Designing a Minibinder Against ClpS

The target is ClpS from Synechocystis, an adaptor protein that delivers substrates to the ATP-dependent Clp protease.

Target sequence: MATEVLNKPSNSTIRKHAPRYRVLLHNDDFNSMEHVVQTLIQTVAGMTQPQAVDIMMEAHVNGMSLVITCELEHAEFYCETLRSHGLSSTIEPDE

Starting binder, 91 residues: MNEKEYVRKKIPIIRQAIRQLEKLIKENGASKEDRREFKKLEKEFKKVAKEAEKNPSEEEKEALKEIFRELFSLLLKIQEKELNKDRASKQ

Backbone model:
Amino acid sequence: MATEVLNKPSNSTIRKHAPRYRVLLHNDDFNSMEHVVQTLIQTVAGMTQPQAVDIMMEAHVNGMSLVITCELEHAEFYCETLRSHGLSSTIEPDE
Amino acid sequence: MNEKEYVRKKIPIIRQAIRQLEKLIKENGASKEDRREFKKLEKEFKKVAKEAEKNPSEEEKEALKEIFRELFSLLLKIQEKELNKDRASKQ
Repeated sequence: MATEVLNKPSNSTIRKHAPRYRVLLHNDDFNSMEHVVQTLIQTVAGMTQPQAVDIMMEAHVNGMSLVITCELEHAEFYCETLRSHGLSSTIEPDE
Repeated sequence: MNEKEYVRKKIPIIRQAIRQLEKLIKENGASKEDRREFKKLEKEFKKVAKEAEKNPSEEEKEALKEIFRELFSLLLKIQEKELNKDRASKQ
């Protein structure tokens, strides 16, 4: 039983041709830096505090920052969730 | 992106975070350990910022990044302690 799932080869012939989308965070004057960082950590799977701090600083410095690149359904979820917490977020194709 | 311009924009933001943290510590107090960490980070920032404003390198860029991460972690720590005090006093 244990050996059946230890090392299954992946189907390497499946190519990822699905369009990828960039989730962007835009700078705003209404949310504290603390709120931005905590919301990123809560929303994005695998987001660490150092990563969230970097993203927040980048948005502050450049007006916007890349949060994550992923397929459309996840990008829509992240964007809507960030917006539901009062943050300014958009998505765009990763061309 | 112009790396010198990027670093130049970061330095004022980090200074503002330092001032915010200093104000928070003065108004709400902080443990001896947290005060030591703040002073260490402030000293490190001043040294690195002076160097980076003149001639930024990847070493100074990474140092500023790490200093800001640590300052922000300290800010969150002190704010959480203060929120917990408010919650306890209301009960």

The site is helical. The target's M33, V37, P50, V53, M56, M57 and V61 offer nonpolar surface, alongside acidic E34, D54 and E58 and polar Q38, Q49, H60 and N62. The binder meets it with helices 1 and 3.

All structures and changes in binding here are computed predictions, not measurements. Every changed position belongs to the binder, and each variant is built from and compared with the current lead, initially the starting design.

1. D86 in helix 3 makes no lasting contact with the target. If the current lead acquires D to E at position 86, which way does predicted binding move? Probably nowhere. E86 also stays clear of the target, which likely explains the indifference. The binder's Q20 loses its hydrogen bond to the target's E34 without evident cost.

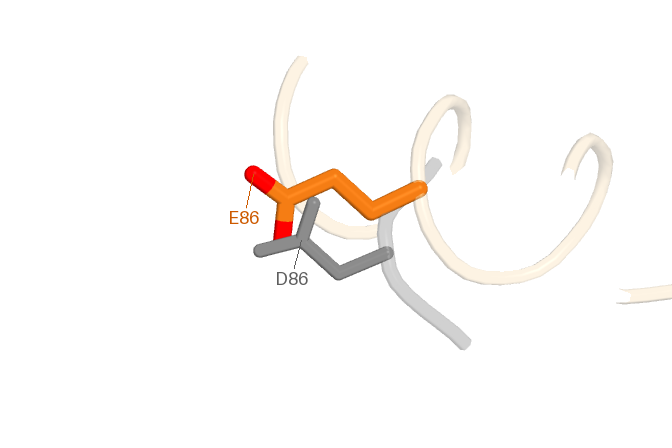
D to E at position 86, with no target residue near enough to draw; close-ups show old side chains in gray, new ones in orange and target residues in blue. Dashes in these pictures mark polar contacts in a single prediction; some don't hold up in repeat predictions, and the text doesn't count them.

2. S73 in helix 3 just grazes the target's Q49. Would S to T at position 73 make predicted binding worse or better? Far worse. The variant cannot be placed reliably, so there are no contacts to inspect. Threonine branches right beside the backbone, which may crowd this spot or strain the helix.

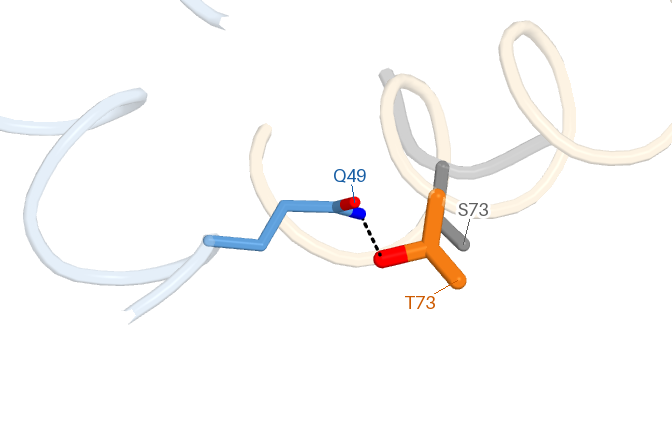
S to T at position 73, beside the target's Q49.

3. Q20 in helix 1 hydrogen-bonds to the target's E34. What is the predicted outcome of Q to I at position 20? A large reduction, with no trustworthy binding geometry. The first variant lost that bond harmlessly, so the trouble may instead be a branched, oily side chain in a polar setting.

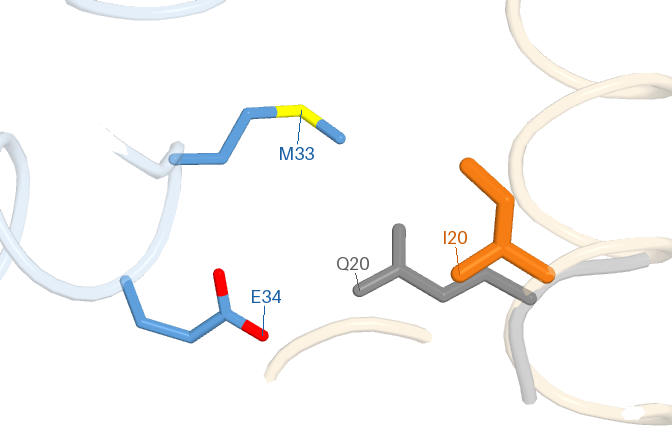
Q to I at position 20, overlaid on the earlier pose near the target's M33 and E34.

4. I13 in helix 1 rests against the target's M57 and H60, and F72 in helix 3 covers M33, E34, V37, V53 and M56. In the model, do I to N at position 13 and F to W at position 72 tighten or loosen the complex? They loosen it. W72 keeps the same partners, while N13 leaves M57, touches V61 and makes a backbone hydrogen bond with H60. Lost nonpolar cover on M57 is a plausible cause, though tryptophan's bulk could also contribute.

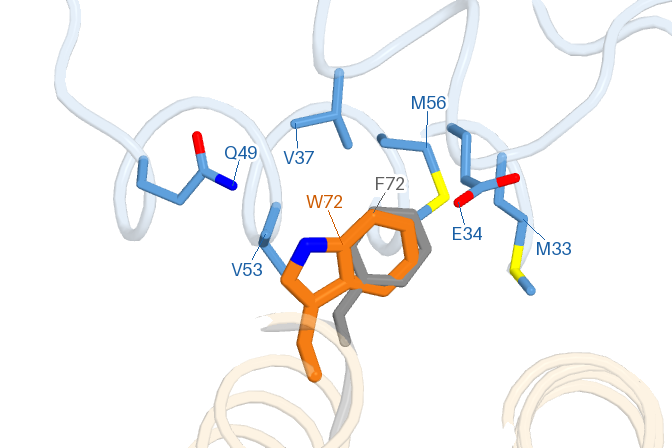
F to W at position 72, among the target's M33, E34, V37, V53 and M56.

5. R69 in helix 3 lies against the target's P50 and forms a salt bridge with D54, while F72 covers the patch around M33 and V53. Will R to Y at position 69 with F to V at position 72 let the binder engage more strongly? No, far less strongly, by prediction, and no reliable pose emerges. Tyrosine cannot supply the charge, and valine may be too short for the patch; either could be responsible.

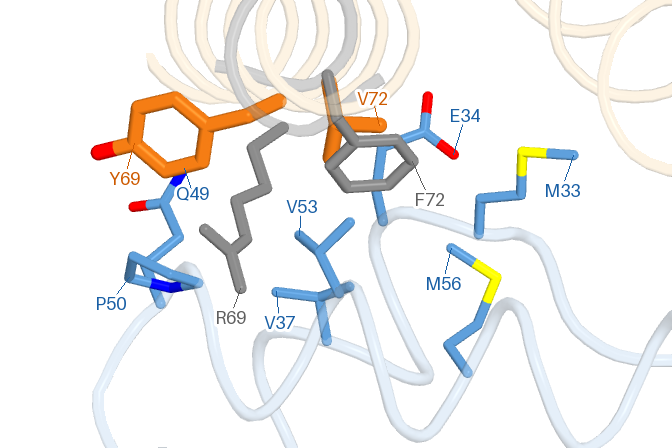
R to Y at position 69 and F to V at position 72, near the target's M33, P50, V53 and M56.

6. Y6 in helix 1 hydrogen-bonds to the target's E58 and touches V61 and N62; I13 touches M57 and H60. With Y to I at position 6 and I to F at position 13, which way does predicted binding move? Upward, most likely, and this variant becomes the current lead. I6 has no steady partner, F13 additionally reaches M33, and the binder's K10 gains a salt bridge to E58. A ring spanning the methionines is an appealing explanation, but the two changes are not separated.

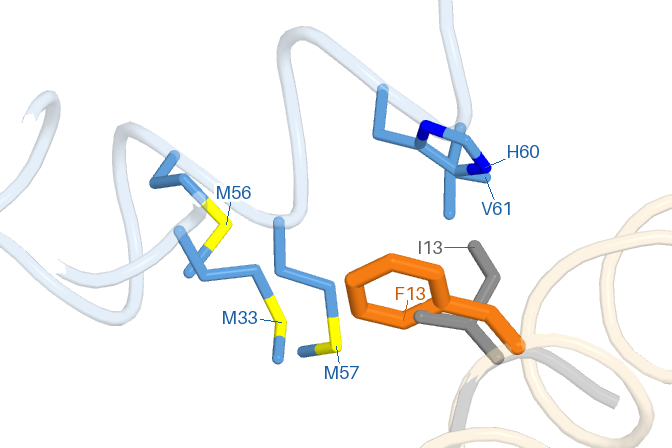
I to F at position 13, with the target's M33, M56, M57, H60 and V61.

7. K65 in helix 3 now leans on the target's M57. Would K to R at position 65 make predicted binding worse or better? Worse. R65 trades M57 for contact with D54 and a salt bridge to E58. An exposed charge pair may add little, since water already satisfies both partners, but the contacts do not settle the cause.

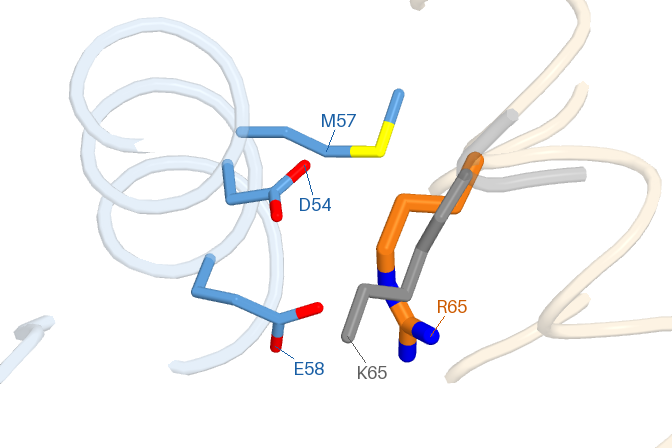
K to R at position 65, with the target's D54, M57 and E58.

8. F13 spans the target's M33, M57 and H60. What is the predicted outcome of F to H at position 13? A large reduction. H13 gives up those partners and touches only V61, and the binder's K10 loses its bridge to E58. Histidine is smaller and more polar, so this position appears to need nonpolar surface, not merely a ring.

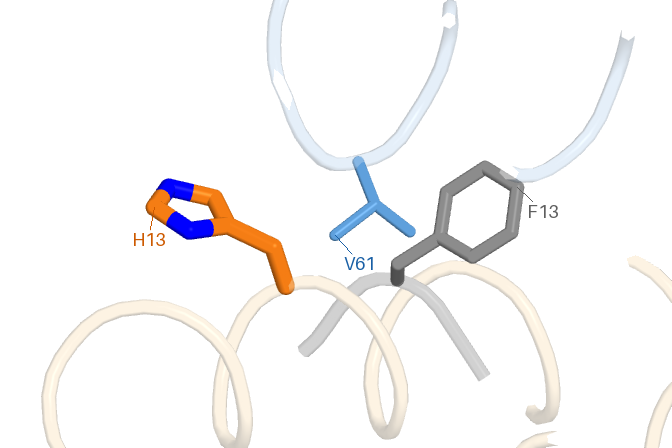
F to H at position 13, near the target's V61, with the old binder overlaid on the new pose.

9. I6 has no steady partner on the target. In the model, does I to K at position 6 tighten or loosen the complex? It tightens it, and the variant becomes the current lead. K6 reaches the target's N62. A flexible, charged side chain probably suits this exposed edge better than an oily one, and may complement the site's acidity, though it forms no salt bridge.

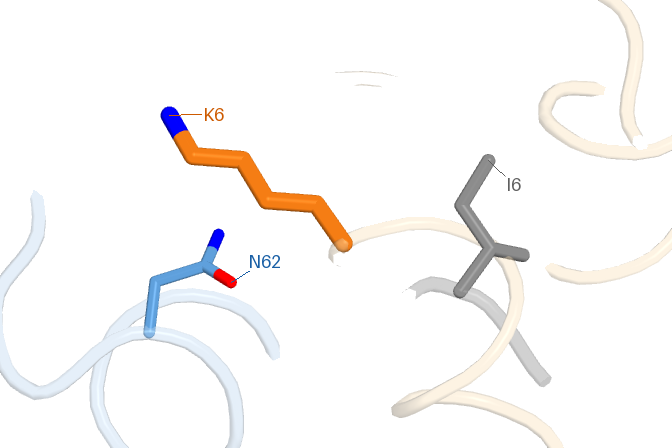
I to K at position 6, beside the target's N62.

10. I14 in helix 1 contacts the target's M57, and L76 in helix 3 brushes E34 and Q49. Will I to L at position 14 with L to K at position 76 let the binder engage more strongly? No, far less strongly, the model says. L14 keeps M57 and K76 only skims Q49, but the binder shifts: its K6 leaves N62 and its K10 leaves M57 and E58. Either change might have disturbed the seating.

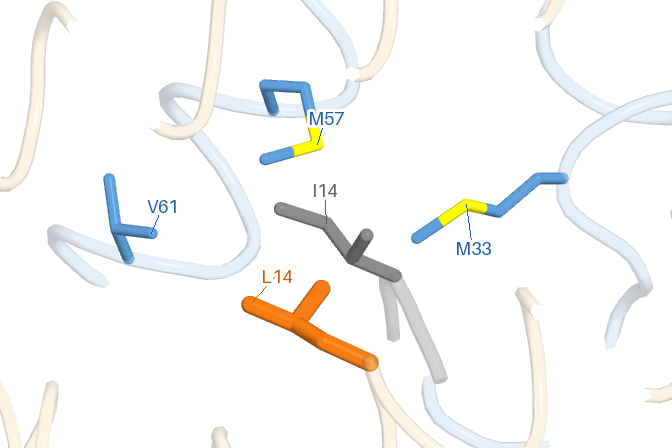
I to L at position 14, near the target's M33, M57 and V61, with the old binder overlaid on the new pose.

11. F68 in helix 3 nestles among the target's M33, V53, M56 and M57. If the current lead acquires F to W at position 68, which way does predicted binding move? Sharply downward. W68 keeps those neighbors and even hydrogen-bonds to the backbone of V53, but the binder's K65 loses M57 and its S73 loses a hydrogen bond to Q49. The larger ring may wedge the helix away.

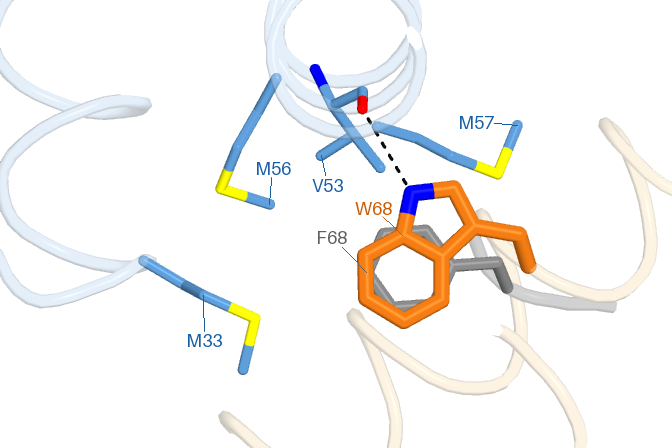
F to W at position 68, among the target's M33, V53, M56 and M57.

12. R69 touches the target's P50 and pairs with D54, while L75 in helix 3 grazes M33 and E34. Would R to F at position 69 with L to F at position 75 make predicted binding worse or better? Far worse. F69 lies against Q49, P50 and V53, F75 finds no steady partner, and the binder's K65 takes over D54. Both variants lacking R69 fare badly, which suggests the arginine matters, but each carries another change.

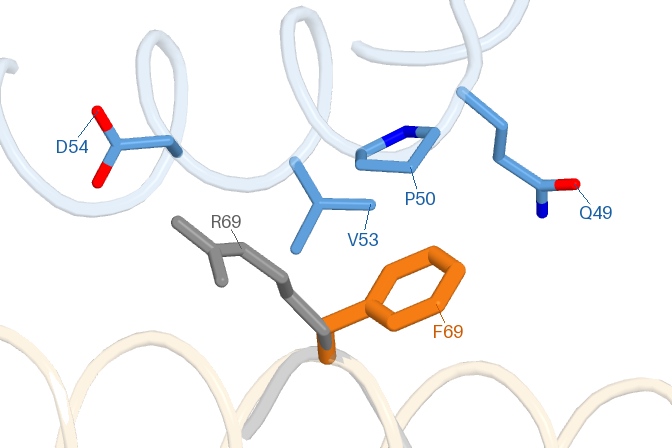
R to F at position 69, with the target's Q49, P50, V53 and D54.

13. F68 sits among the target's M33, V53, M56 and M57, and L76 lightly meets E34 and Q49. What is the predicted outcome of F to D at position 68 with L to M at position 76? A large reduction, with no dependable placement. Burying a carboxylate against nonpolar side chains is costly, making D68 the likelier culprit, though it is not tested alone.

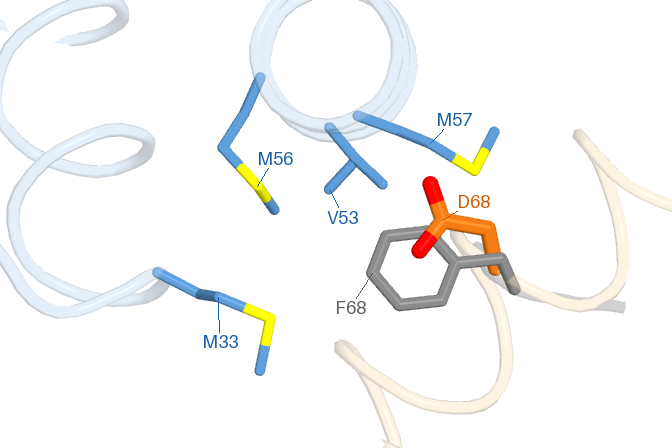
F to D at position 68, overlaid on the earlier pose among the target's M33, V53, M56 and M57.

14. F72 contacts the target's M33, E34, V37 and V53. In the model, does F to I at position 72 tighten or loosen the complex? It tightens it, and the variant becomes the current lead. I72 meets M33, V53 and M56. In helix 1, the binder's F13 gains M56, K6 moves from N62 to V61, and K9 hydrogen-bonds to the backbone of V61. The smaller side chain may let both helices settle more snugly.

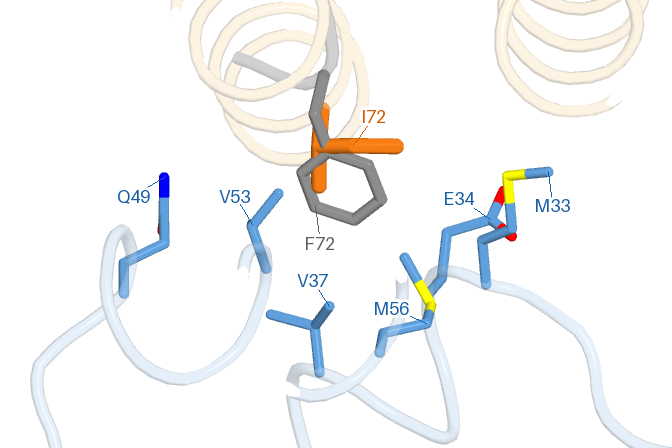
F to I at position 72, with the target's M33, E34, V37, V53 and M56.

15. K65 now forms a salt bridge with the target's D54, and L76 rests against E34, Q38 and Q49. Will K to R at position 65 with L to H at position 76 let the binder engage more strongly? No, about as strongly, by prediction. R65 touches D54 without the bridge, and H76 only skims Q38 and Q49. These peripheral contacts seem negotiable, although the changes could offset each other.

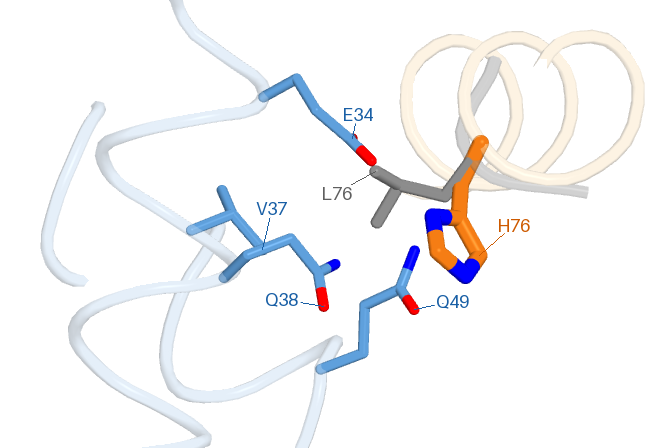
L to H at position 76, with the target's E34, V37, Q38 and Q49.

16. L75 lies against the target's E34. If the current lead acquires L to N at position 75, which way does predicted binding move? Probably nowhere. N75 keeps that contact and adds a hydrogen bond to E34, while the binder's Q79 packs less closely there. The new bond may simply replace one with water.

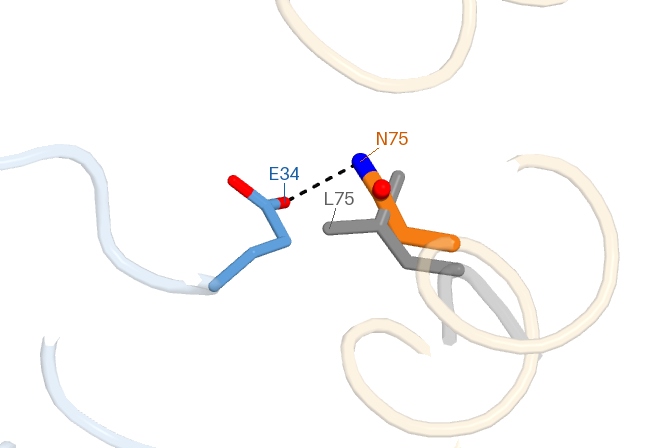
L to N at position 75, beside the target's E34.

17. Q20 now only brushes the target's M33 and E34. Would Q to D at position 20 make predicted binding worse or better? Neither. D20 puts a negative charge near E34, and the binder's Q79 gains a hydrogen bond to Q38. Water may screen the repulsion at this edge, consistent with a position that accepts polar side chains.

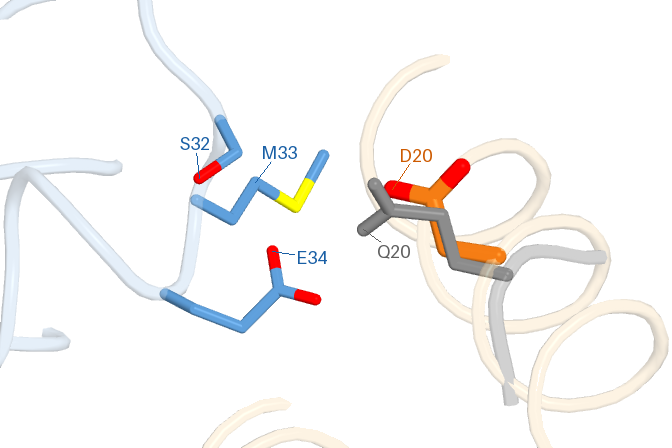
Q to D at position 20, with the target's S32, M33 and E34.

18. K6 touches the target's V61, and F13 covers M33, M56, M57 and H60. What is the predicted outcome of K to I at position 6 with F to M at position 13? A reduction. I6 keeps V61, but M13 misses M33, as does the binder's A17, and its K65 loses the bridge to D54. Both changes may contribute, since lysine beat isoleucine earlier and methionine offers less breadth than a ring.

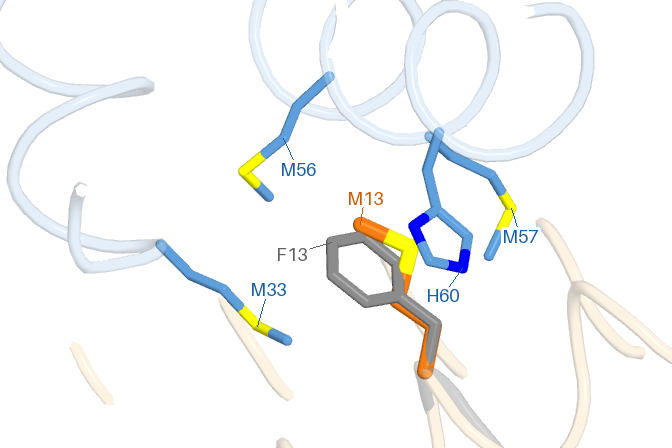
F to M at position 13, with the target's M33, M56, M57 and H60.

19. S73 now hydrogen-bonds to the target's Q49. In the model, does S to D at position 73 tighten or loosen the complex? Neither; it holds about as well. D73 preserves the bond. Aspartate, like serine, has no branch beside the backbone, which may be why it fits where threonine did not in the starting design.

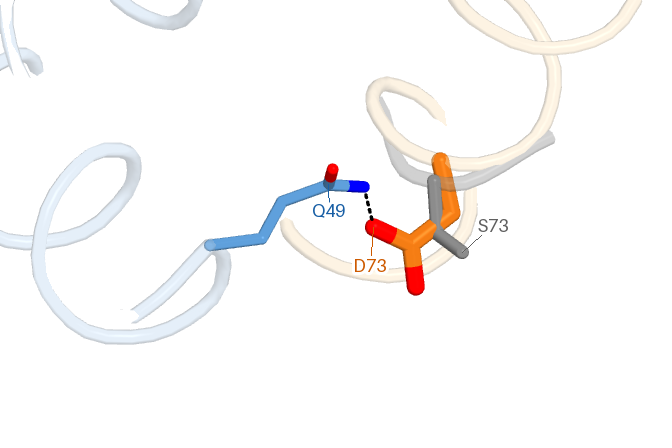
S to D at position 73, beside the target's Q49.

The best design overall is variant 14, which carries Y to K at position 6, I to F at position 13 and F to I at position 72. Its interface is modelled with confidence, and it is predicted to bind far better than the start.

Final sequence: MNEKEKVRKKIPFIRQAIRQLEKLIKENGASKEDRREFKKLEKEFKKVAKEAEKNPSEEEKEALKEIFRELISLLLKIQEKELNKDRASKQ

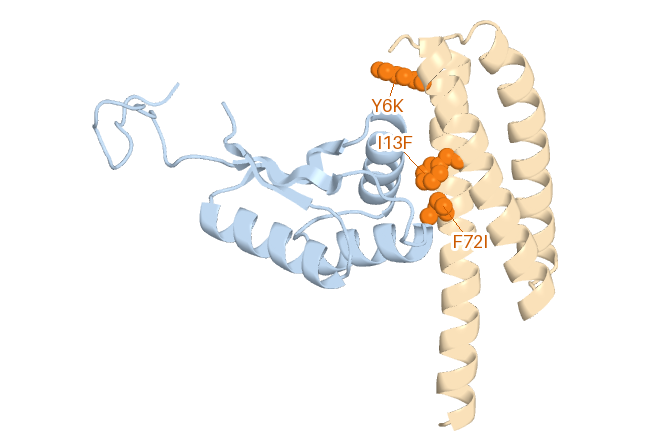
The final complex, with the target in pale blue, the binder in pale orange and side chains that differ from the start as orange spheres.

What does this target want? The predictions favor a well-fitted nonpolar core, with the binder's F13, F68 and I72 covering the target's M33, V53, M56 and M57, supported by I14. Phenylalanine is preferred to histidine at 13 and to tryptophan at 68, while isoleucine beats phenylalanine at 72. Avoid polar side chains in this core, and do not assume that more bulk helps.

Around the core, the predictions favor lysine over isoleucine at binder position 6, lysine at 65, and probably arginine at 69, the last two facing the target's D54. Position 73 takes serine or aspartate beside Q49, and position 20 takes glutamine or aspartate beside E34; avoid threonine at the former and isoleucine at the latter. Positions 75 and 86 tolerate modest polar substitutions. An added hydrogen bond or salt bridge does not by itself improve predicted binding, so the fit of the core should come first.